User: The target is SsgA, a Streptomyces sporulation and cell division protein.

Target sequence: MSPVTLEQPTGARLIADDDQELAVTVTLRYSSGDPFAVQLLFPAWISLDGKKVTWTFARALLEEGLDTPAGMGNVHIRPYGPAHTAVEFHSAEGMAMIRFDSVALHHFLRRTYRVTEPGREALGPSLDRGLASLLDGA

Starting nanobody, numbered sequentially: EVQLVESGGGLVQPGGSLTLSCAASGSSISGYAMAWYRQAPGKKRELVAGINTAGQAPYADSVKGRFTISRDNAKNSVYLQMNSLRAEDTAVYYCAVWNLLTTRSSHWGQGTLVTVSS

In silico complex, binder last:
């Protein structure tokens, strides 16, 4: 069975020093083929050489970060005022911060939960398909 | 070490156009992202446009659709084409080396004044 993939183009702000910001459309992506993770896909201009930038992190981190500051490795997520959420990416070259509307992130998470329920990620579509085949073949 | 000199500013009427130039010396800009900023009297400096080494360019909301940043690595130069100018575009315009990850800038020029007035 082929993985189910969700994409949600989402308006956000890249936040710089001195309160400067740039509008950025970030595509939120989730696939049943990688059910523990979510991806943020950025426009090519964000990289120095125009190569695609994709940030991948745990879905559970996104859920936690919407309510309370949470971090895992290079990715930190936290509430940012009453209506926004900051996603920070740390590297040797510095830190980038993207501000999202929290409602958009909540909406995305709910869509991902319809594809793969929290706590059922380890079952996977290939396991479910295998079980269905076994039951039908009797 | 790169040194940047802006030019092309002047007095222009609303609705008019100007092209700003940023001539770099001391080092090639070909490996750097570059940006234009502006600062109106009594205001913070704001990002206007950036451009990466592949020529891809984000813009501030206030100038999108009216301004175009470009680069010519052979001439070691960056340009800002400003169309449909408005009074609120009045500012000193600065060119800088731009760090995309932090949206920080360095190696500022002295700036060039653009005045939009009837």
């Amino acid at each position: 069975m082929s993985p189910v993939t969700l994409e949600q183009p989402t308006g956000a702000r890249l936040i710089a020093d001195d309160d400067q910001e740039l509008a950025v459309t970030v595509t939120l992506r989730y696939s049943s083929g990688d059910p523990f993770a979510v991806q943020l896909l950025f426009p090519a201009w964000i990289s120095l050489d125009g190569k695609k930038v994709t940030w991948t992190f745990a879905r559970a981190l996104l859920e936690e970060g919407l309510d309370t500051p949470a971090g895992m490795g290079n990715v930190h997520i936290r509430p940012y005022g009453p209506a926004h959420t900051a996603v920070e990416f740390h590297s040797a070259e510095g830190m980038a911060m993207i501000r999202f509307d929290s409602v958009a992130l909540h909406h995305f998470l709910r869509r991902t939960y319809r594809v793969t329920e929290p706590g059922r990620e380890a079952l996977g579509p290939s396991l479910d398909r295998g079980l269905a085949s076994l039951l039908d073949g009797a | 070490e790169v040194q940047l000199v802006e030019s092309g500013g002047g007095l222009v009427q609303p609705g008019g156009s100007l092209t700003l130039s940023c001539a770099a010396s001391g080092s090639s800009i070909s490996g750097y992202a570059m940006a234009w900023y502006r600062q109106a009297p009594g205001k913070k400096r704001e990002l206007v446009a950036g451009i990466n080494t592949a020529g891809q360019a984000p813009y501030a909301d206030s100038v999108k659709g009216r301004f175009t940043i470009s680069r010519d690595n052979a001439k070691n130069s960056v340009y800002l084409q400003m169309n449909s100018l408005r009074a609120e575009d009045t500012a000193v315009y600065y060119c800088a080396v731009w760090n995309l990850l932090t949206t920080r800038s360095s190696h500022w020029g002295q700036g060039t004044l653009v005045t939009v007035s009837s």

Reply: All structures and binding effects discussed here are predicted by a model, not measured in a laboratory.

User: The first variant combines A33→M in the binder's CDR1 with T53→L and A54→H in CDR2. T53 packs against target L48 and hydrogen-bonds to its backbone. Both alanines graze L48, and A54 also skims target D49 and G50. What happens?

Reply: Predicted affinity falls sharply, and no reliable binding pose emerges. The larger side chains may crowd this target loop, though their effects cannot be separated. The starting design remains the current lead.

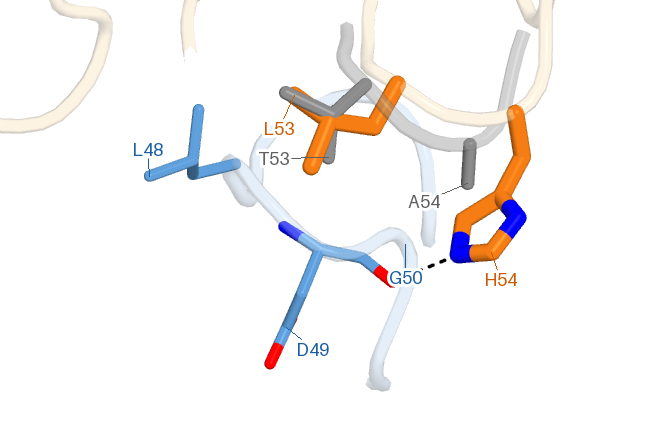
T53→L and A54→H beside target L48, D49 and G50, with old side chains gray, new ones orange and target residues blue. Throughout, dashed lines are the polar contacts of just the one model drawn; the text counts only contacts that most of the models share.

User: What about A54→G alone, at the edge of that loop?

Reply: There is a large fall in predicted affinity, and the binder's placement becomes uncertain. Alanine's faint contacts hardly explain this; glycine may make CDR2 too flexible.

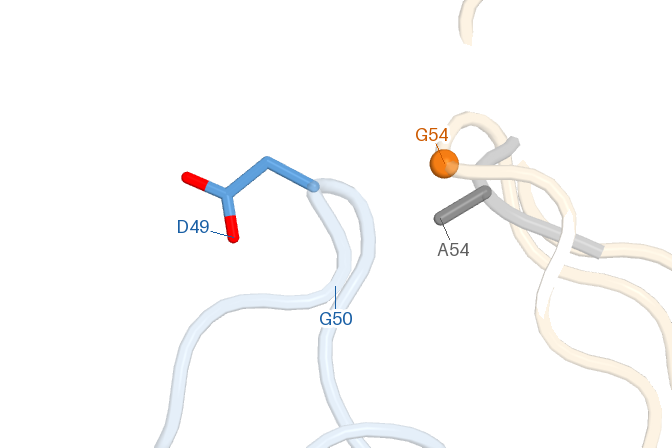
A54→G near target D49 and G50.

User: P58 in CDR2 rests against target L22 and W45. How does P58→I fare?

Reply: Predicted affinity falls steeply, with no dependable pose. Isoleucine is also nonpolar, so proline's compact ring or its backbone constraint probably matters.

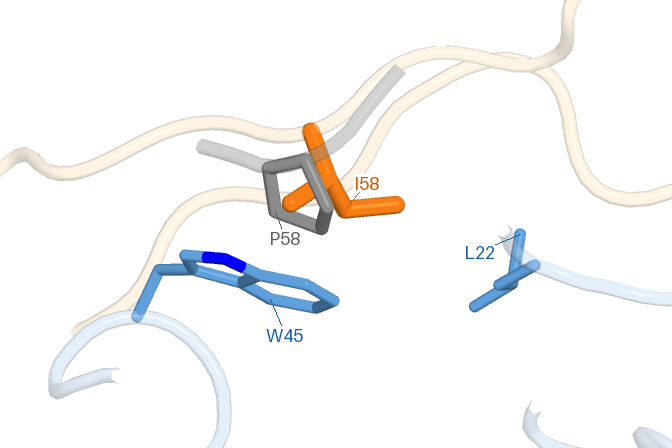
P58→I with target L22 and W45.

User: Y32 in CDR1 only brushes target L48. What does Y32→R do?

Reply: Predicted affinity rises, making this the current lead. R32 also just brushes L48, while binder L100 and T103 lose their packing against target S47 and L14, respectively. The contacts do not explain the gain.

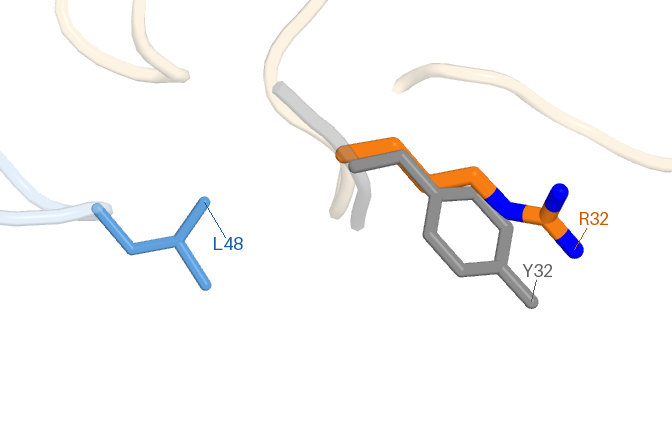
Y32→R beside target L48.

User: With R32 carried forward, what about Y59→G? This CDR2 tyrosine has only glancing contact with target L22.

Reply: Predicted affinity falls far below the current lead's, and the model finds no convincing complex. The tyrosine may support the nanobody's own fold, which glycine could loosen.

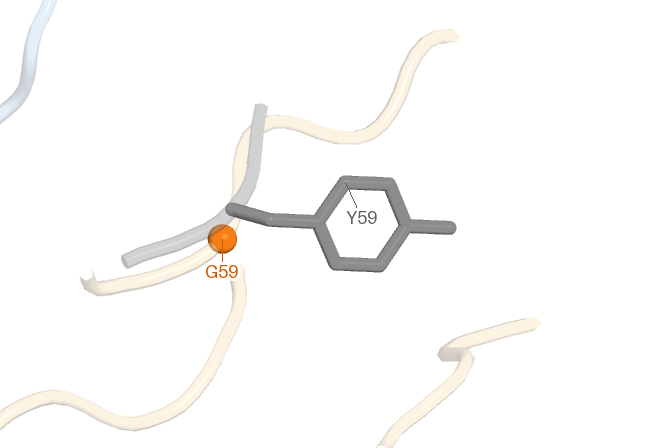
Y59→G, with no target residue close enough to be drawn.

User: W98 in CDR3 lies against target L22 and W45. What follows from W98→F?

Reply: A steep fall in predicted affinity follows, leaving the pose unresolved. The smaller ring may fail to fill the same space or to brace CDR3.

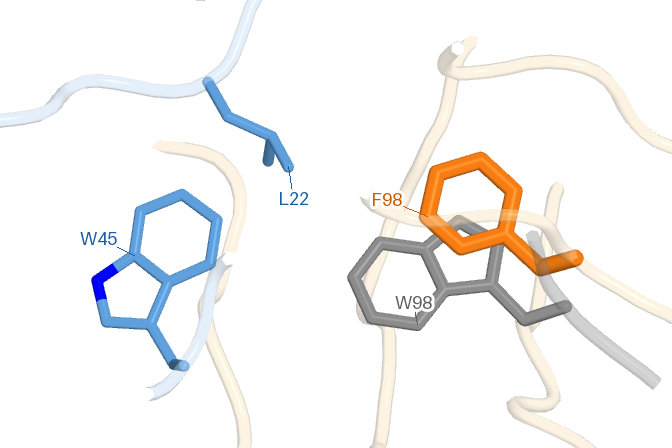
W98→F with target L22 and W45.

User: And A33→L alone, where the binder's alanine grazes target L48?

Reply: Predicted affinity falls heavily, without a trustworthy pose. Position 33 probably has little spare room, which also fits the earlier variant containing methionine there.

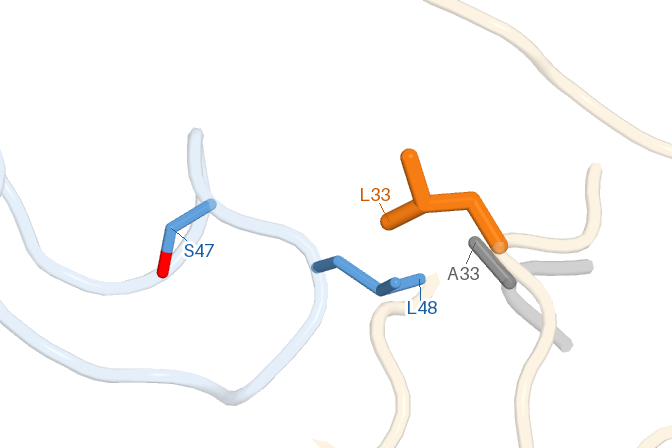
A33→L near target S47 and L48.

User: In the current lead, L101 of CDR3 packs against target I46. How does L101→V compare?

Reply: Predicted affinity is essentially unchanged, so leucine stays. V101 only skims target A96, but binder T103 regains packing with target L14, perhaps compensating.

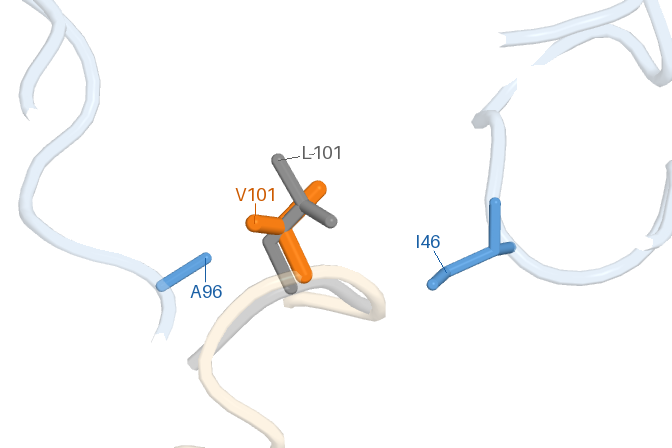
L101→V with target I46 and A96.

User: Q56 in CDR2 sits against target A44 and W45. What about Q56→V?

Reply: This brings a large fall in predicted affinity, and no clear binding arrangement. The site may prefer a polar group, or tolerate branching near the backbone poorly.

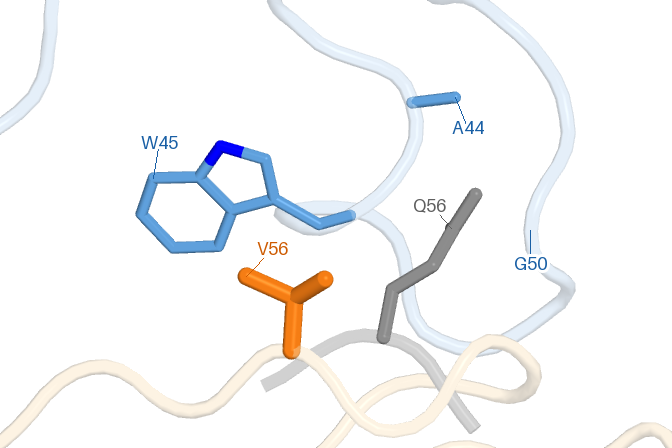
Q56→V near target A44, W45 and G50.

User: Suppose N52→Q, T53→V and P58→Q come together. Binder N52 hydrogen-bonds to the target backbone at A44 and S47, T53 does so at L48, and both pack against L48. Binder P58 meets target L22 and W45.

Reply: Predicted affinity falls sharply, and the binder cannot be placed reliably. A longer amide at 52 and a missing hydroxyl at 53 could disrupt the hydrogen bonds, but no single change can be blamed.

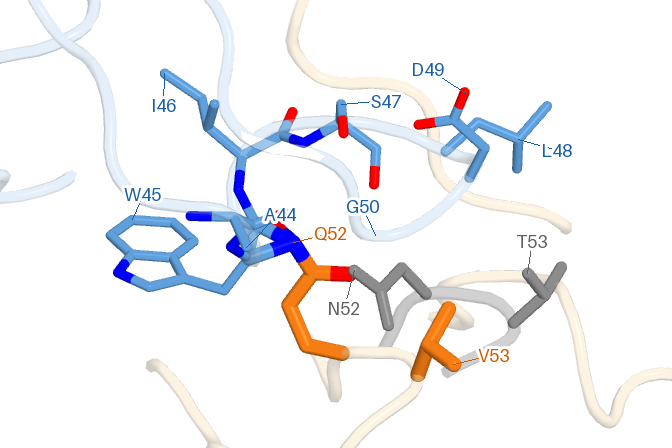
N52→Q and T53→V along target residues A44 to G50.

User: What does Q56→N do, where the glutamine contacts target A44 and W45?

Reply: It raises predicted affinity, and N56 joins R32 in the current lead. Asparagine packs against the same target residues. Given the valine result, an amide seems to suit this spot, and the shorter one may fit more neatly.

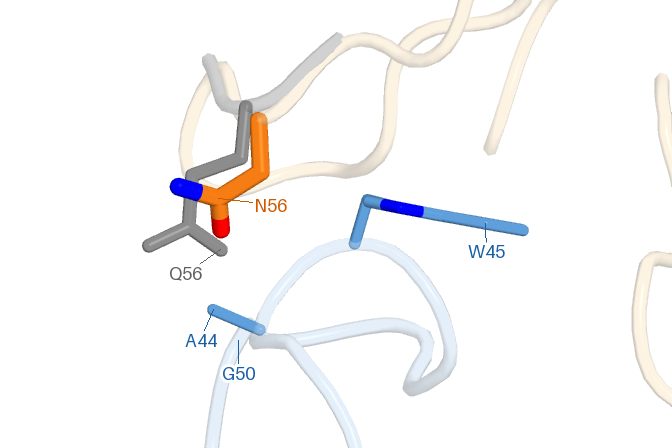
Q56→N near target A44, W45 and G50.

User: How about L100→P, L101→F and T103→L in CDR3? In the current lead, L100 lightly touches target L14, W45, I46 and S47, L101 leans on target E93, and T103 on target A16.

Reply: Predicted affinity rises greatly, and all three enter the current lead. P100 packs against target W45 and I46. F101 forms a backbone-to-backbone hydrogen bond with I46 and covers target S91, G94, M95 and A96. L103 reaches target L14, A16 and E21. Binder T102 gains packing with target G94, while W98 loses it with target L22. Proline may preshape the loop while the larger nonpolar groups bury more surface, but the credit belongs to the set.

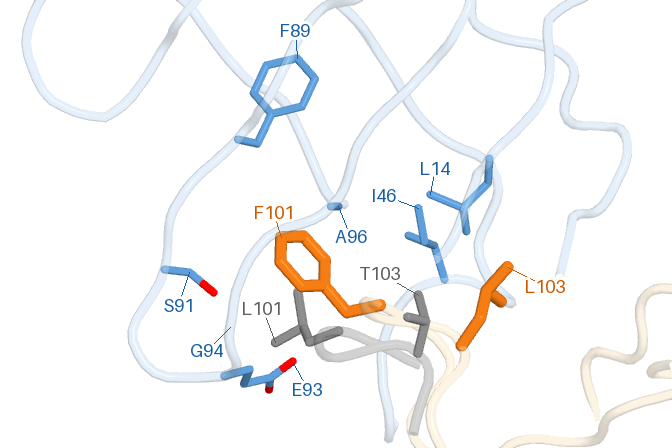
L101→F and T103→L among target L14, I46, S91, G94 and A96.

User: From there, what about F101→N, replacing the ring that covers target S91, G94, M95 and A96?

Reply: Predicted affinity falls, so F101 stays. N101 hydrogen-bonds to the backbone of target I46, but the ring's packing disappears, as does that between binder T102 and target G94. A hydrogen bond apparently cannot replace that buried surface.

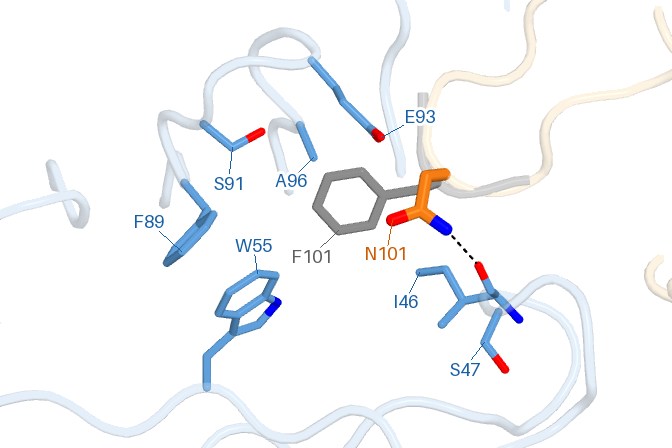
F101→N with target I46, W55, F89, S91 and A96.

User: What if F101→N comes with T53→Y and P100→V? Besides the ring's patch, this involves T53's bonds to target L48 and P100's packing against target W45 and I46.

Reply: The fall in predicted affinity is large, and no credible pose remains. Since it exceeds that of F101→N alone, crowding at 53 or lost rigidity at 100 probably adds harm.

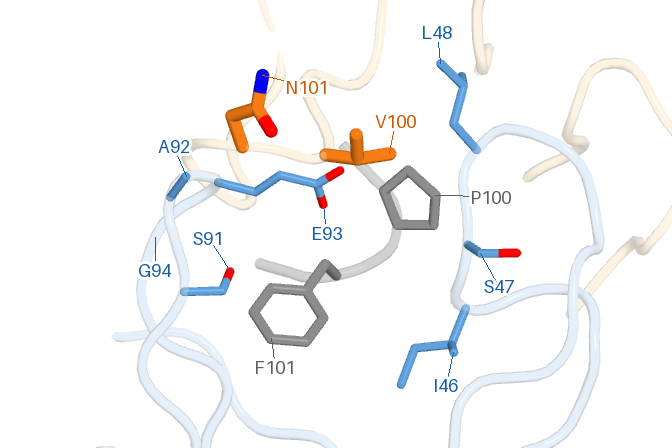
F101→N and P100→V, overlaid on the earlier design's pose, near target I46 to L48 and S91 to G94.

User: Consider T53→S, N56→D and P58→G. The threonine holds target L48, the asparagine meets target A44 and W45, and the proline target L22 and W45.

Reply: Predicted affinity falls a long way. S53 keeps the hydrogen bonds but loses its packing, D56 keeps its contacts, and G58 hardly reaches its partners. Binder F101 trades target G94 and M95 for W55, and binder W98 regains target L22. Reduced CDR2 packing, extra flexibility or the new charge could each contribute.

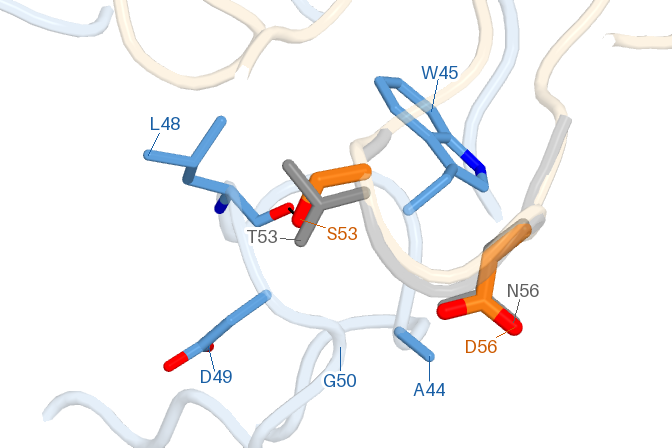
N56→D and T53→S with target A44, W45 and L48 to G50.

User: And T53→V, A54→D and N56→L? These binder residues currently bond to target L48, skim target L48 to G50, and rest on target A44 and W45, respectively.

Reply: Together they lower predicted affinity greatly. V53 loses the hydrogen bonds and only grazes L48, D54 brushes G50, and L56 keeps its partners. Binder N52 shifts from target S47 and L48 to W45, N99 gains a hydrogen bond to target E93, and F101 leaves target S91. A weakened grip on the L48 loop is a plausible cause.

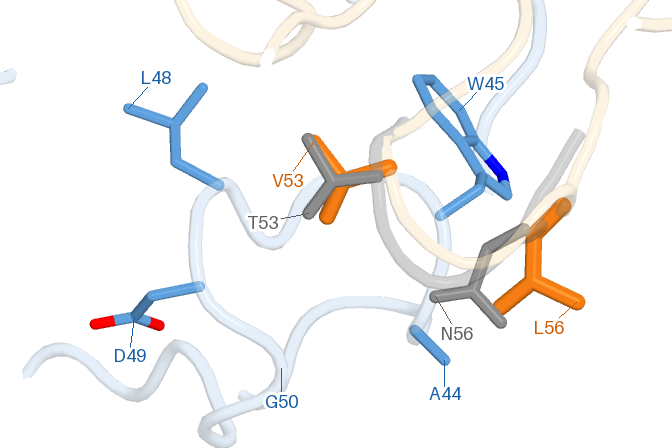
N56→L and T53→V with target A44, W45 and L48 to G50.

User: What about T102→F, L103→M and R104→E in CDR3? T102 touches target G94, L103 touches target L14, A16 and E21, and R104 has no consistent partner.

Reply: Predicted affinity holds about level, and the current lead stands. F102 spreads over target E93 to A96, and M103 adds target L22, which binder W98 also regains. Binder F101 gains packing with target I46 but loses S91 and G94, and binder K44 loses its salt bridge to target D19. Gains and losses may cancel.

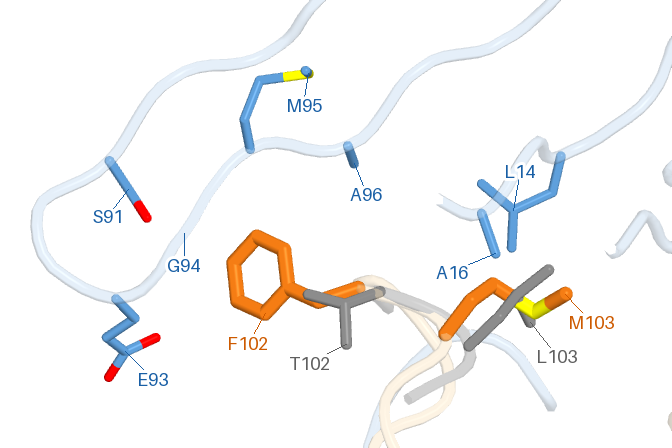
L103→M and T102→F with target L14, A16 and E93 to A96.

User: How do T53→R, A54→D and R104→Y fare? T53 bonds to target L48, A54 skims that loop, and R104 lacks a stable contact.

Reply: Predicted affinity falls steeply, so none is kept. R53 packs against target L48 and D49 without threonine's hydrogen bonds, while D54 and Y104 merely graze target G50 and D17, respectively. Binder W98 regains target L22, and F101 loses target S91. The missing bonds may matter, as may placing an aspartate near target D49.

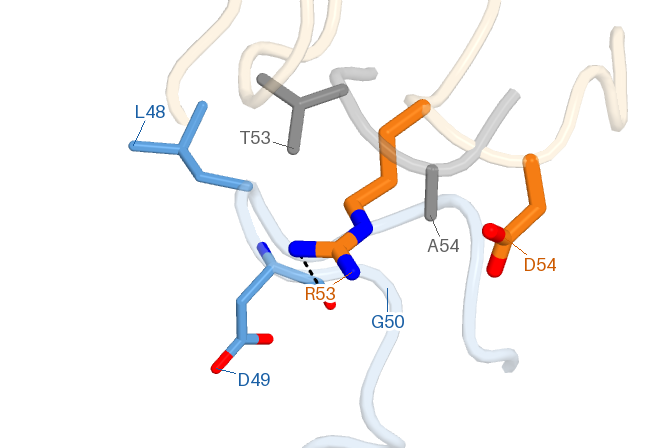
T53→R and A54→D beside target L48, D49 and G50.

User: Which design is best overall, and what does this target want from a binder?

Reply: The best carries Y32→R, Q56→N, L100→P, L101→F and T103→L, with a confidently modelled interface and predicted affinity far above the starting design's.

Its sequence is: EVQLVESGGGLVQPGGSLTLSCAASGSSISGRAMAWYRQAPGKKRELVAGINTAGNAPYADSVKGRFTISRDNAKNSVYLQMNSLRAEDTAVYYCAVWNPFTLRSSHWGQGTLVTVSS

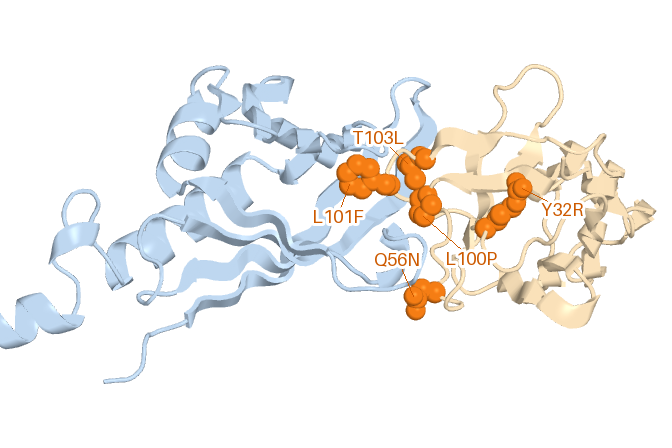
The whole final complex, with the target pale blue, the binder pale orange and side chains that differ from the start as orange spheres.

The predictions favor a CDR2 with short polar side chains, N52 and T53, that hydrogen-bond to the target backbone at A44, S47 and L48 while packing against L48. Beside target W45, they favor a short amide at binder position 56, proline at 58 and tryptophan at 98. In CDR3 they favor the nonpolar set P100, F101 and L103, with the most direct evidence for the ring at 101. Binder R32 helps for unclear reasons.

The framework contributes contacts that no variant tests directly: K44 and D61 form salt bridges with target D19 and R13, and binder Y37, R45 and L47 engage target Q20.

The predictions disfavor bulk at binder position 33, glycine at 54 or 59, valine at 56 and a small polar residue at 101. Every variant replacing T53 also has much lower predicted affinity, although each carries other changes too.